The binder covers a mostly helical surface of the Na+-translocating membrane potential-generating system MpsC domain-containing protein from unclassified Bacillota. Parts of three helices and their adjoining loops form this site, which mixes hydrophobic side chains with polar and charged ones.

Target sequence: MMRTKGQIEAEISQAILKFEKEHIGRGPEEIRAFVVADMIVVRERGVLTPAEIHLAATSDGKELIKQFRACLVQNSRMLLTSMIREITGRETVALHSDVCTSSGERVLVFCLDDDVDVLGERGKK

The binder is a nanobody (VHH) of 118 residues, with the starting sequence: QVQLQESGGGLVQAGGSLRLSCAASAALSSLVVIGWYRQAPGKERAAAAAAFRSGVERAADSVKGRFTISRDNAKNTVYLQMNSLKPEDTAVYYCAADFPTDPKELYWGQGTQVTVSS

Predicted complex (target, then binder):
């Protein structure tokens, strides 16, 4: 049952993509997950919808988008951390997120209670 | 192909309230983001409020605490409740929405006039 780092990263990316499609109604153009010891970084490109792109034309709209996206992550915290636990067996001790309104990118960082176990890298950092 | 139709605009005294409606020709359960925008005479169109499909919603700072967005999925209708209206809220109000069937396109309503008198 031991999986490679790449297999775990792919499972995480697929789970996050499914979450986005089901709960937002649209996924990003690109999504990649990175497992770095006790941390998972998810980078998404093309996350802004046409409505959000239009809102980003003003400073008031940019702030609205950031609040939107932050609230979405906060409201979904339990589901997101449950997905990470199911895939990695690790509990999330901190979840950070930010959206960049100019580039249309979002980063999620799951800080875990221990290193993710991966095939061929057991005990290494 | 998605059509949005605003209604509920009109003349109201300062301090009053109005509820705008935006009826959609597609199911609201399928929308991604819907927003209300306003354009005052001689000004650029600006955001007023927006909501995600998930129910996450926010109003712009200029109307925060006074405007609230809500929806009725059974009626395929999104609302903007506007309270404590001021003369500077006078504008044409538009709804606009994204749908997953066309991820590159933003659909607009025709607009409804709101006039707030002193």
């Amino acid at each position: 049952m031991m999986r490679t780092k790449g297999q775990i990263e792919a499972e995480i990316s697929q789970a996050i993509l499914k979450f986005e499609k089901e709960h937002i109604g649209r996924g990003p153009e690109e999504i990649r997950a990175f497992v770095v010891a006790d941390m998972i970084v998810v980078r998404e490109r093309g996350v802004l919808t046409p409505a959000e792109i239009h809102l980003a034309a003003t400073s008031d709209g940019k702030e609205l988008i950031k609040q939107f996206r932050a609230c979405l992550v906060q409201n979904s915290r339990m589901l997101l951390t449950s997905m990470i636990r199911e895939i990695t067996g690790r509990e999330t001790v901190a979840l950070h997120s930010d959206v960049c309104t100019s580039s249309g990118e979002r980063v999620l960082v799951f800080c875990l209670d221990d290193d993710v176990d991966v095939l061929g890298e057991r005990g290494k950092k | 192909q998605v059509q949005l139709q605003e209604s509920g605009g009109g003349l109201v005294q300062a301090g009053g309230s109005l509820r705008l409606s935006c009826a959609a020709s597609a199911a609201l359960s399928s929308l991604v983001v819907i927003g209300w925008y306003r354009q005052a005479p001689g000004k650029e169109r600006a955001a007023a409020a927006a909501a995600f499909r998930s129910g996450v919603e926010r109003a712009a700072d200029s109307v925060k605490g006074r405007f609230t967005i809500s929806r009725d999925n059974a009626k395929n209708t999104v609302y903007l409740q506007m309270n404590s209206l001021k003369p500077e809220d006078t504008a044409v109000y538009y709804c606009a929405a994204d749908f997953p069937t066309d991820p590159k396109e933003l659909y607009w309503g025709q607009g409804t006039q709101v006039t707030v008198s002193s």

Residues are numbered sequentially along each chain, not by an antibody scheme. All structures and effects here are computed, and each verdict rests on how a modelled interface is rated rather than on an experiment. The starting design cannot be placed reliably on the target. Each variant makes one swap in the best design so far and is compared with it.

## Variant 1: R58Y

The predicted effect of R58Y, in the binder's CDR2, is negative. The swap replaces a flexible, positively charged side chain with a neutral aromatic one. Neither design has a dependable position on the target, so contacts cannot explain the result, and R58 stays.

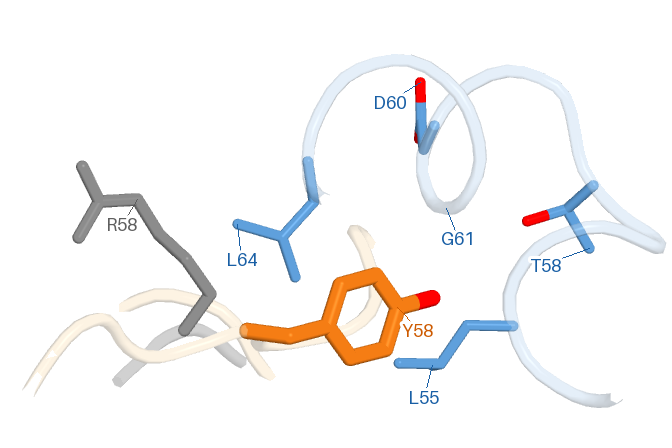
R58Y near target L55, T58 and L64, with the old binder laid onto the new pose, the old side chain in gray, the new one in orange and target residues in blue. In every panel, a dashed line is a polar contact in that particular model; the discussion ignores those that don't recur across predictions.

## Variant 2: V33N

V33N, in CDR1, underperforms in silico. A small hydrophobic side chain becomes a polar amide, but the binding mode is uncertain both before and after, which leaves the cause open. The swap is dropped.

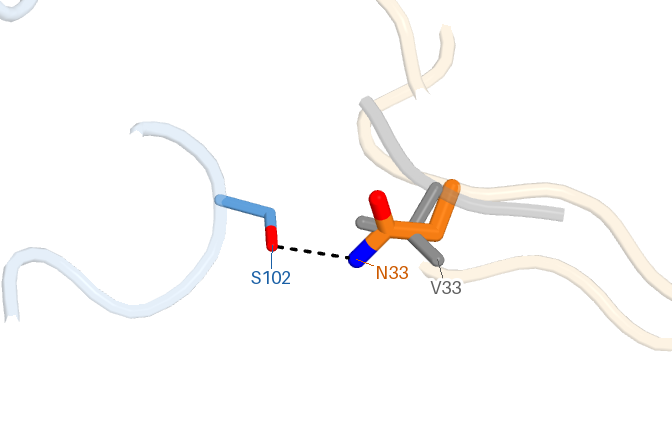
V33N and target S102, with the old binder laid onto the new pose.

## Variant 3: D98L

With D98L in CDR3, predicted affinity decreases. Leucine removes a negative charge and the side chain's ability to accept hydrogen bonds, although neither model is reliable enough to identify a lost partner. The starting design remains the best so far.

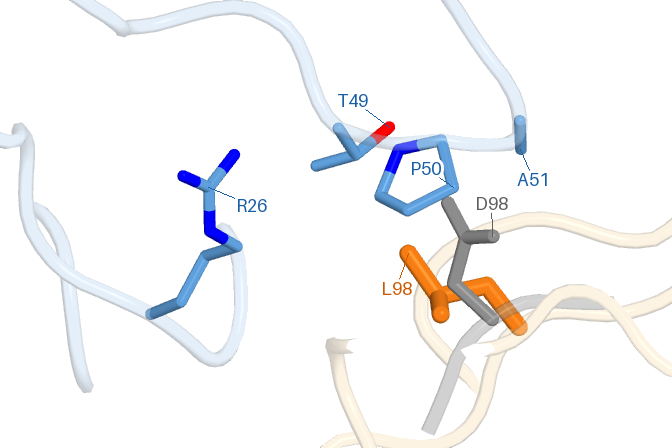
D98L with target R26, T49, P50 and A51.

## Variant 4: K104E

K104E, in CDR3, is expected to enhance affinity. The nanobody now takes up a well-defined position, in which its E104 forms a salt bridge with target R26 and rests against target P50. Reversing the charge plausibly turns repulsion between lysine and arginine into attraction. The swap is carried forward.

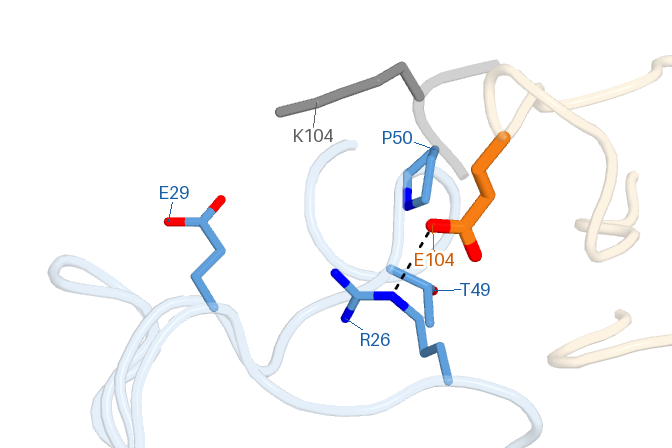
K104E with target R26, E29, T49 and P50.

## Variant 5: R58Y

R58Y, now made alongside E104, is expected to give a weaker binder. In the best design so far, binder R58 lies along a target helix, against L64, Q67, F68 and C71. With tyrosine, the nanobody's placement becomes uncertain. A rigid ring may be unable to follow this surface as arginine's long chain does, and R58 is retained.

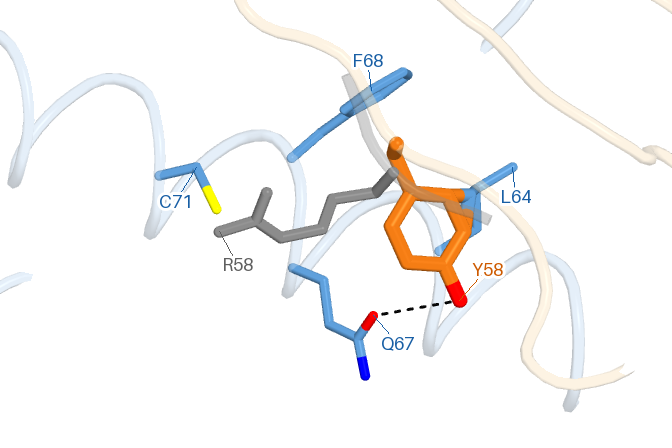
R58Y with target L64, Q67, F68 and C71.

## Variant 6: V32W

Predicted affinity decreases sharply with V32W in CDR1. Binder V32 sits against target I24, G25 and R26, where a helix runs into a loop, while the tryptophan variant has no reliable binding mode. The indole is probably too large for a space that suits valine, so V32 stays.

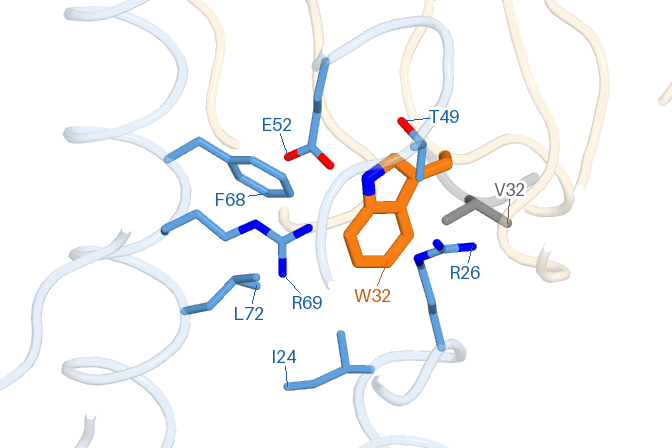
V32W with surrounding target residues, including I24, R26, E52 and F68.

## Variant 7: D98G

The CDR3 swap D98G has a strongly negative predicted effect. Binder D98 makes hydrogen bonds to target T49 and the backbone of target A51, and it also lies against target P50 and A51. Glycine has no side chain to supply these interactions, which may be why the model no longer settles on a placement. The swap is discarded.

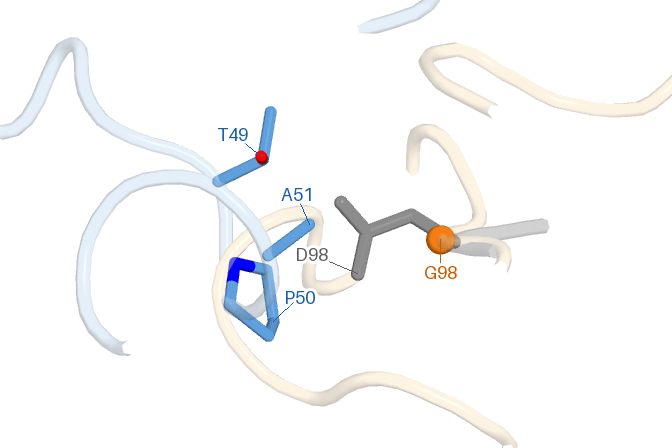
D98G with target T49, P50 and A51, the variant laid onto the earlier design's pose.

## Variant 8: F52L

F52L, in CDR2, outperforms the best design so far in silico. Binder F52 contacts target I24, E52, F68, R69 and L72, whereas leucine keeps only the hydrophobic pair F68 and L72. Touching fewer residues is no handicap here: an aliphatic side chain may fit more easily than a broad ring pressed among hydrophobic and charged neighbours. L52 is carried forward with E104.

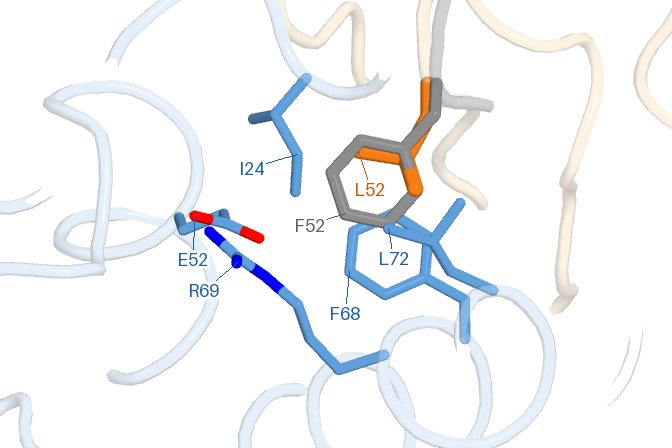
F52L with target I24, E52, F68, R69 and L72.

## Variant 9: R58K

R58K, in CDR2, leaves predicted affinity about the same. Lysine keeps the contacts with target Q67, F68 and C71 and loses the one with L64, while binder V33 gains contact with target F68. Taken with the tyrosine variants, this suggests that a long, flexible, positive side chain suits the position. With no clear gain, R58 stays.

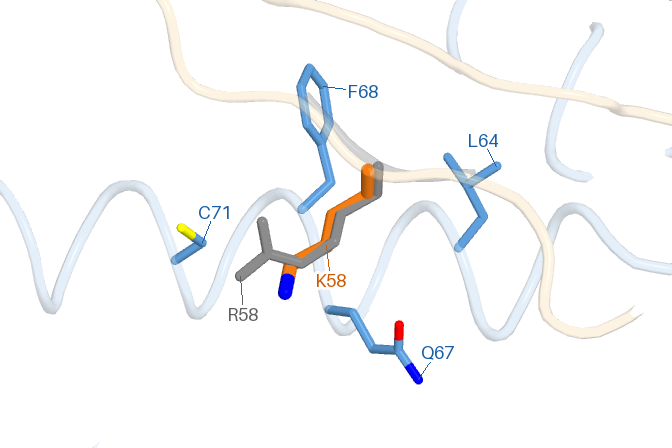
R58K with target L64, Q67, F68 and C71.

## Variant 10: S54N

The predicted effect of S54N, in CDR2, is neutral. Binder S54 only grazes target H23 and L72, and asparagine brushes H23 alone. Elsewhere, binder V32 loses contact with target G25, and binder R53 with target H23 and I24. These contacts appear to contribute little, and the design keeps S54.

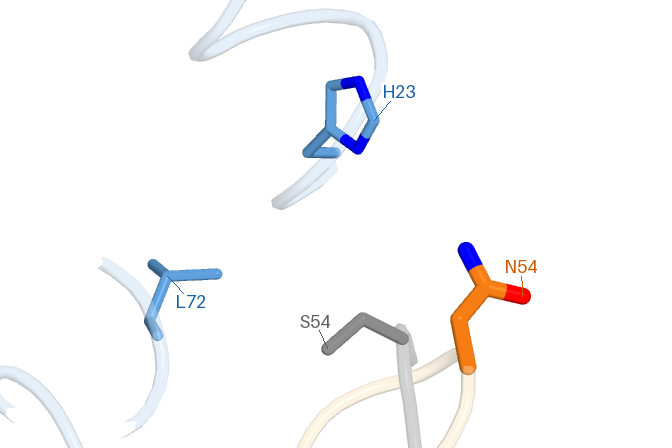
S54N with target H23 and L72.

## Variant 11: D98S

D98S, in CDR3, is expected to reduce affinity greatly. Aspartate bonds to target T49 and the A51 backbone while touching P50, but with serine the complex is poorly defined. Although serine can form hydrogen bonds, it is shorter and uncharged, and probably cannot engage both partners. D98 is retained.

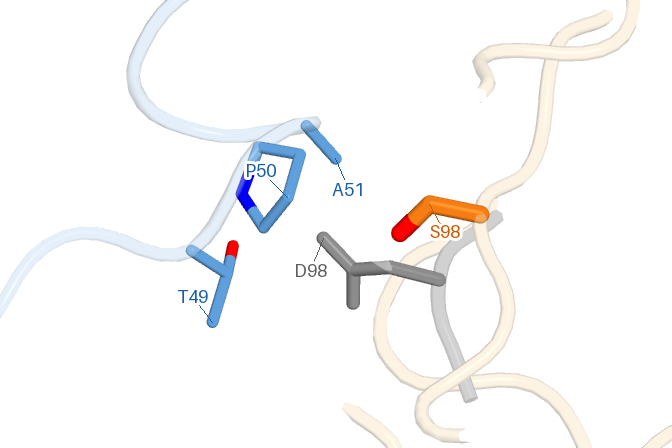
D98S with target T49, P50 and A51.

## Variant 12: V56E

The variant carrying V56E in CDR2 is expected to be a much weaker binder. Binder V56 rests on target F68 and C71, and the glutamate variant cannot be positioned with confidence. A likely reason is the cost of pulling a carboxylate out of water and onto a nonpolar patch. The swap is not kept.

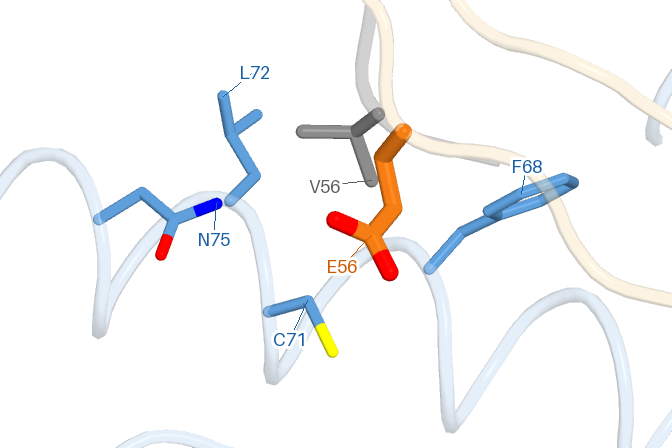
V56E with target F68, C71, L72 and N75.

## Variant 13: L106W

L106W, in CDR3, underperforms by a wide margin in silico. Binder L106 fits against target P50, A51 and H54 at the start of a helix, whereas tryptophan leaves the binding mode unresolved. Both side chains are hydrophobic, so size or shape is the more likely problem. L106 stays.

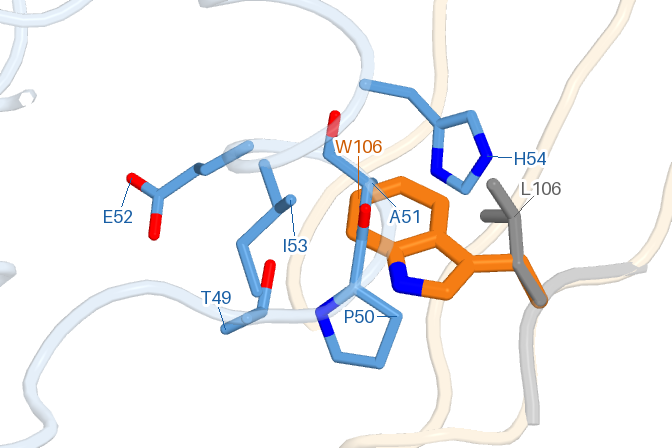
L106W with target T49 through H54, the variant laid onto the earlier design's pose.

## Variant 14: L52M

Predicted affinity increases greatly with L52M in CDR2. Methionine touches the same target residues as leucine, F68 and L72. Binder V33 gains contact with target F68, while binder V32 parts from target G25 and binder R53 from target H23 and I24.

The same shifts accompany the neutral swaps R58K and S54N, so the contacts alone do not explain the gain. Methionine's flexible, unbranched chain may simply conform better to the hydrophobic patch. M52 joins E104 in the best design so far.

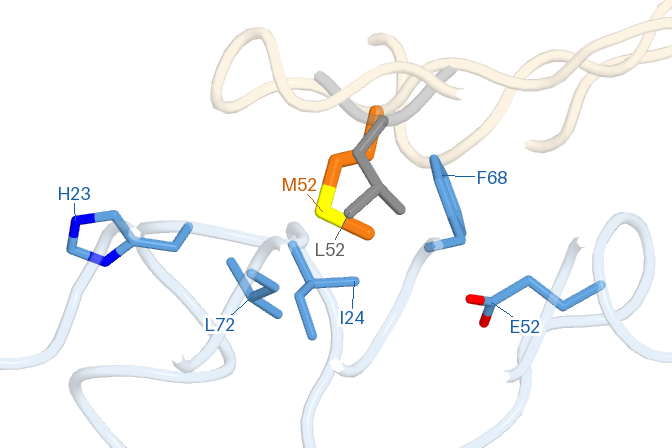
L52M with target H23, I24, E52, F68 and L72.

## Variant 15: V32Y

For V32Y, in CDR1, the predicted effect is strongly negative. Binder V32 now leans on target I24, and with tyrosine the nanobody has no trustworthy placement. As with tryptophan, the result suggests too little room for an aromatic ring, and valine is retained.

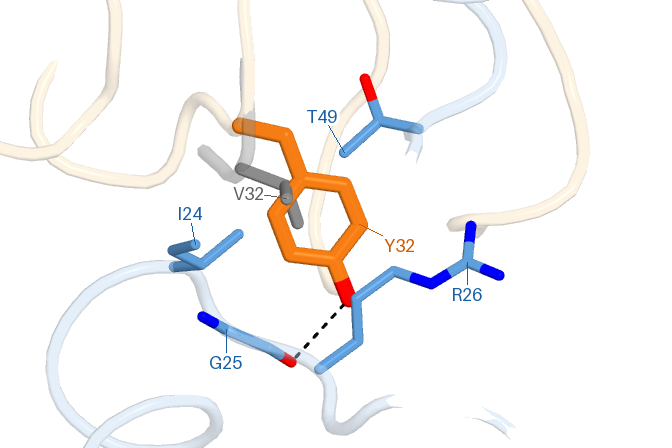
V32Y with target I24, G25, R26 and T49.

## Variant 16: V56I

V56I, in CDR2, is expected to reduce affinity. Valine and isoleucine both meet target F68, C71 and L72, so no change of partners accounts for the decline. The extra carbon may crowd an already close fit, at a smaller cost than glutamate's charge. V56 stays.

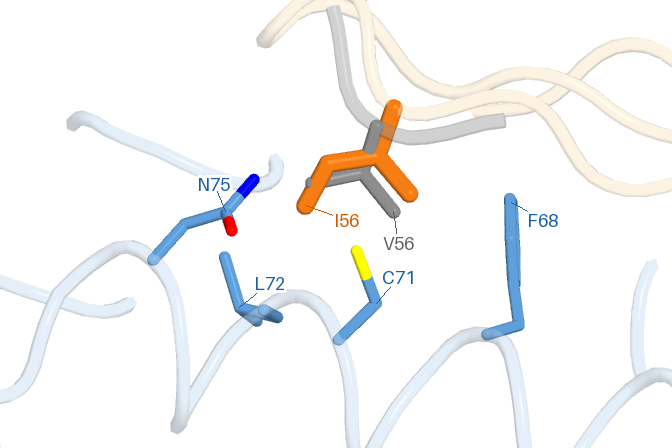
V56I with target F68, C71, L72 and N75.

## Variant 17: D98N

With D98N in CDR3, the nanobody is expected to be a far weaker binder. Binder D98 holds its hydrogen bonds to target T49 and the A51 backbone, tucked against P50 and A51, while the asparagine variant lacks a dependable placement. Asparagine is nearly the same size, which suggests that the site needs the carboxylate's charge or its paired acceptor oxygens. D98 is kept.

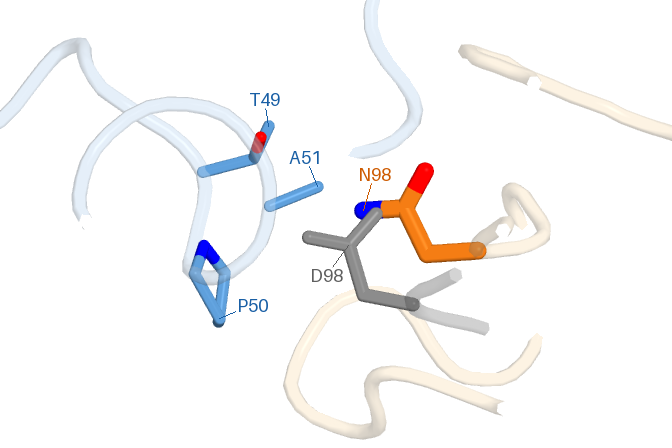
D98N with target T49, P50 and A51.

## The resulting design

The best design overall carries K104E and F52M, the latter reached by way of leucine. It far outperforms the starting design in silico, although its interface is predicted with only moderate confidence.

Final sequence: QVQLQESGGGLVQAGGSLRLSCAASAALSSLVVIGWYRQAPGKERAAAAAAMRSGVERAADSVKGRFTISRDNAKNTVYLQMNSLKPEDTAVYYCAADFPTDPEELYWGQGTQVTVSS

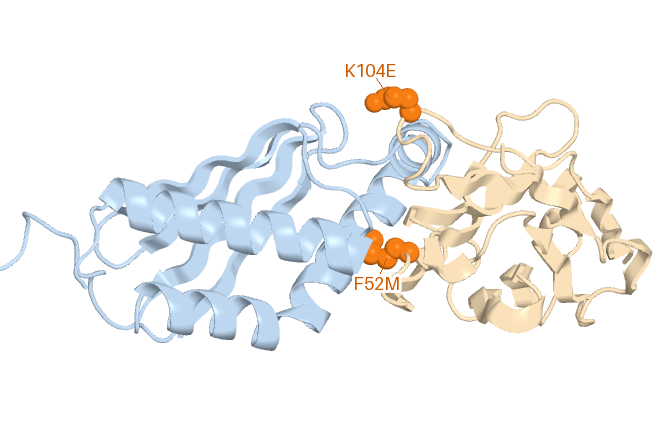
The whole final complex, with the target in pale blue, the binder in pale orange and the changed side chains, M52 and E104, as orange spheres.

## What the target wants from a binder

The predictions favor closely fitted nonpolar side chains on the target patch formed by F68, C71 and L72. At binder position 52, methionine is preferred to leucine, and leucine to phenylalanine. Position 56 favors valine over isoleucine and especially over glutamate, while position 58 accepts the long chain of arginine or lysine. Binder V33 and A50 also contact target F68.

Around target T49 to H54, the predictions favor aspartate at binder position 98 for its hydrogen bonds, with leucine at 106 providing nonpolar contact. Leucine, glycine, serine and asparagine all fall short at 98. Glutamate is preferred to lysine at binder position 104, plausibly because of target R26, although that salt bridge is not among the final model's contacts. The binder's framework adds hydrogen bonds, from Y37 to the backbone of target A51 and L55 and from the A47 backbone to target T58 and S59, but no variant tests them.

The predictions argue against aromatic rings in place of binder V32, R58 or L106, a negative charge at 56, and any loss of the carboxylate at 98. On this surface they reward matching shape and well-placed charge more than added bulk.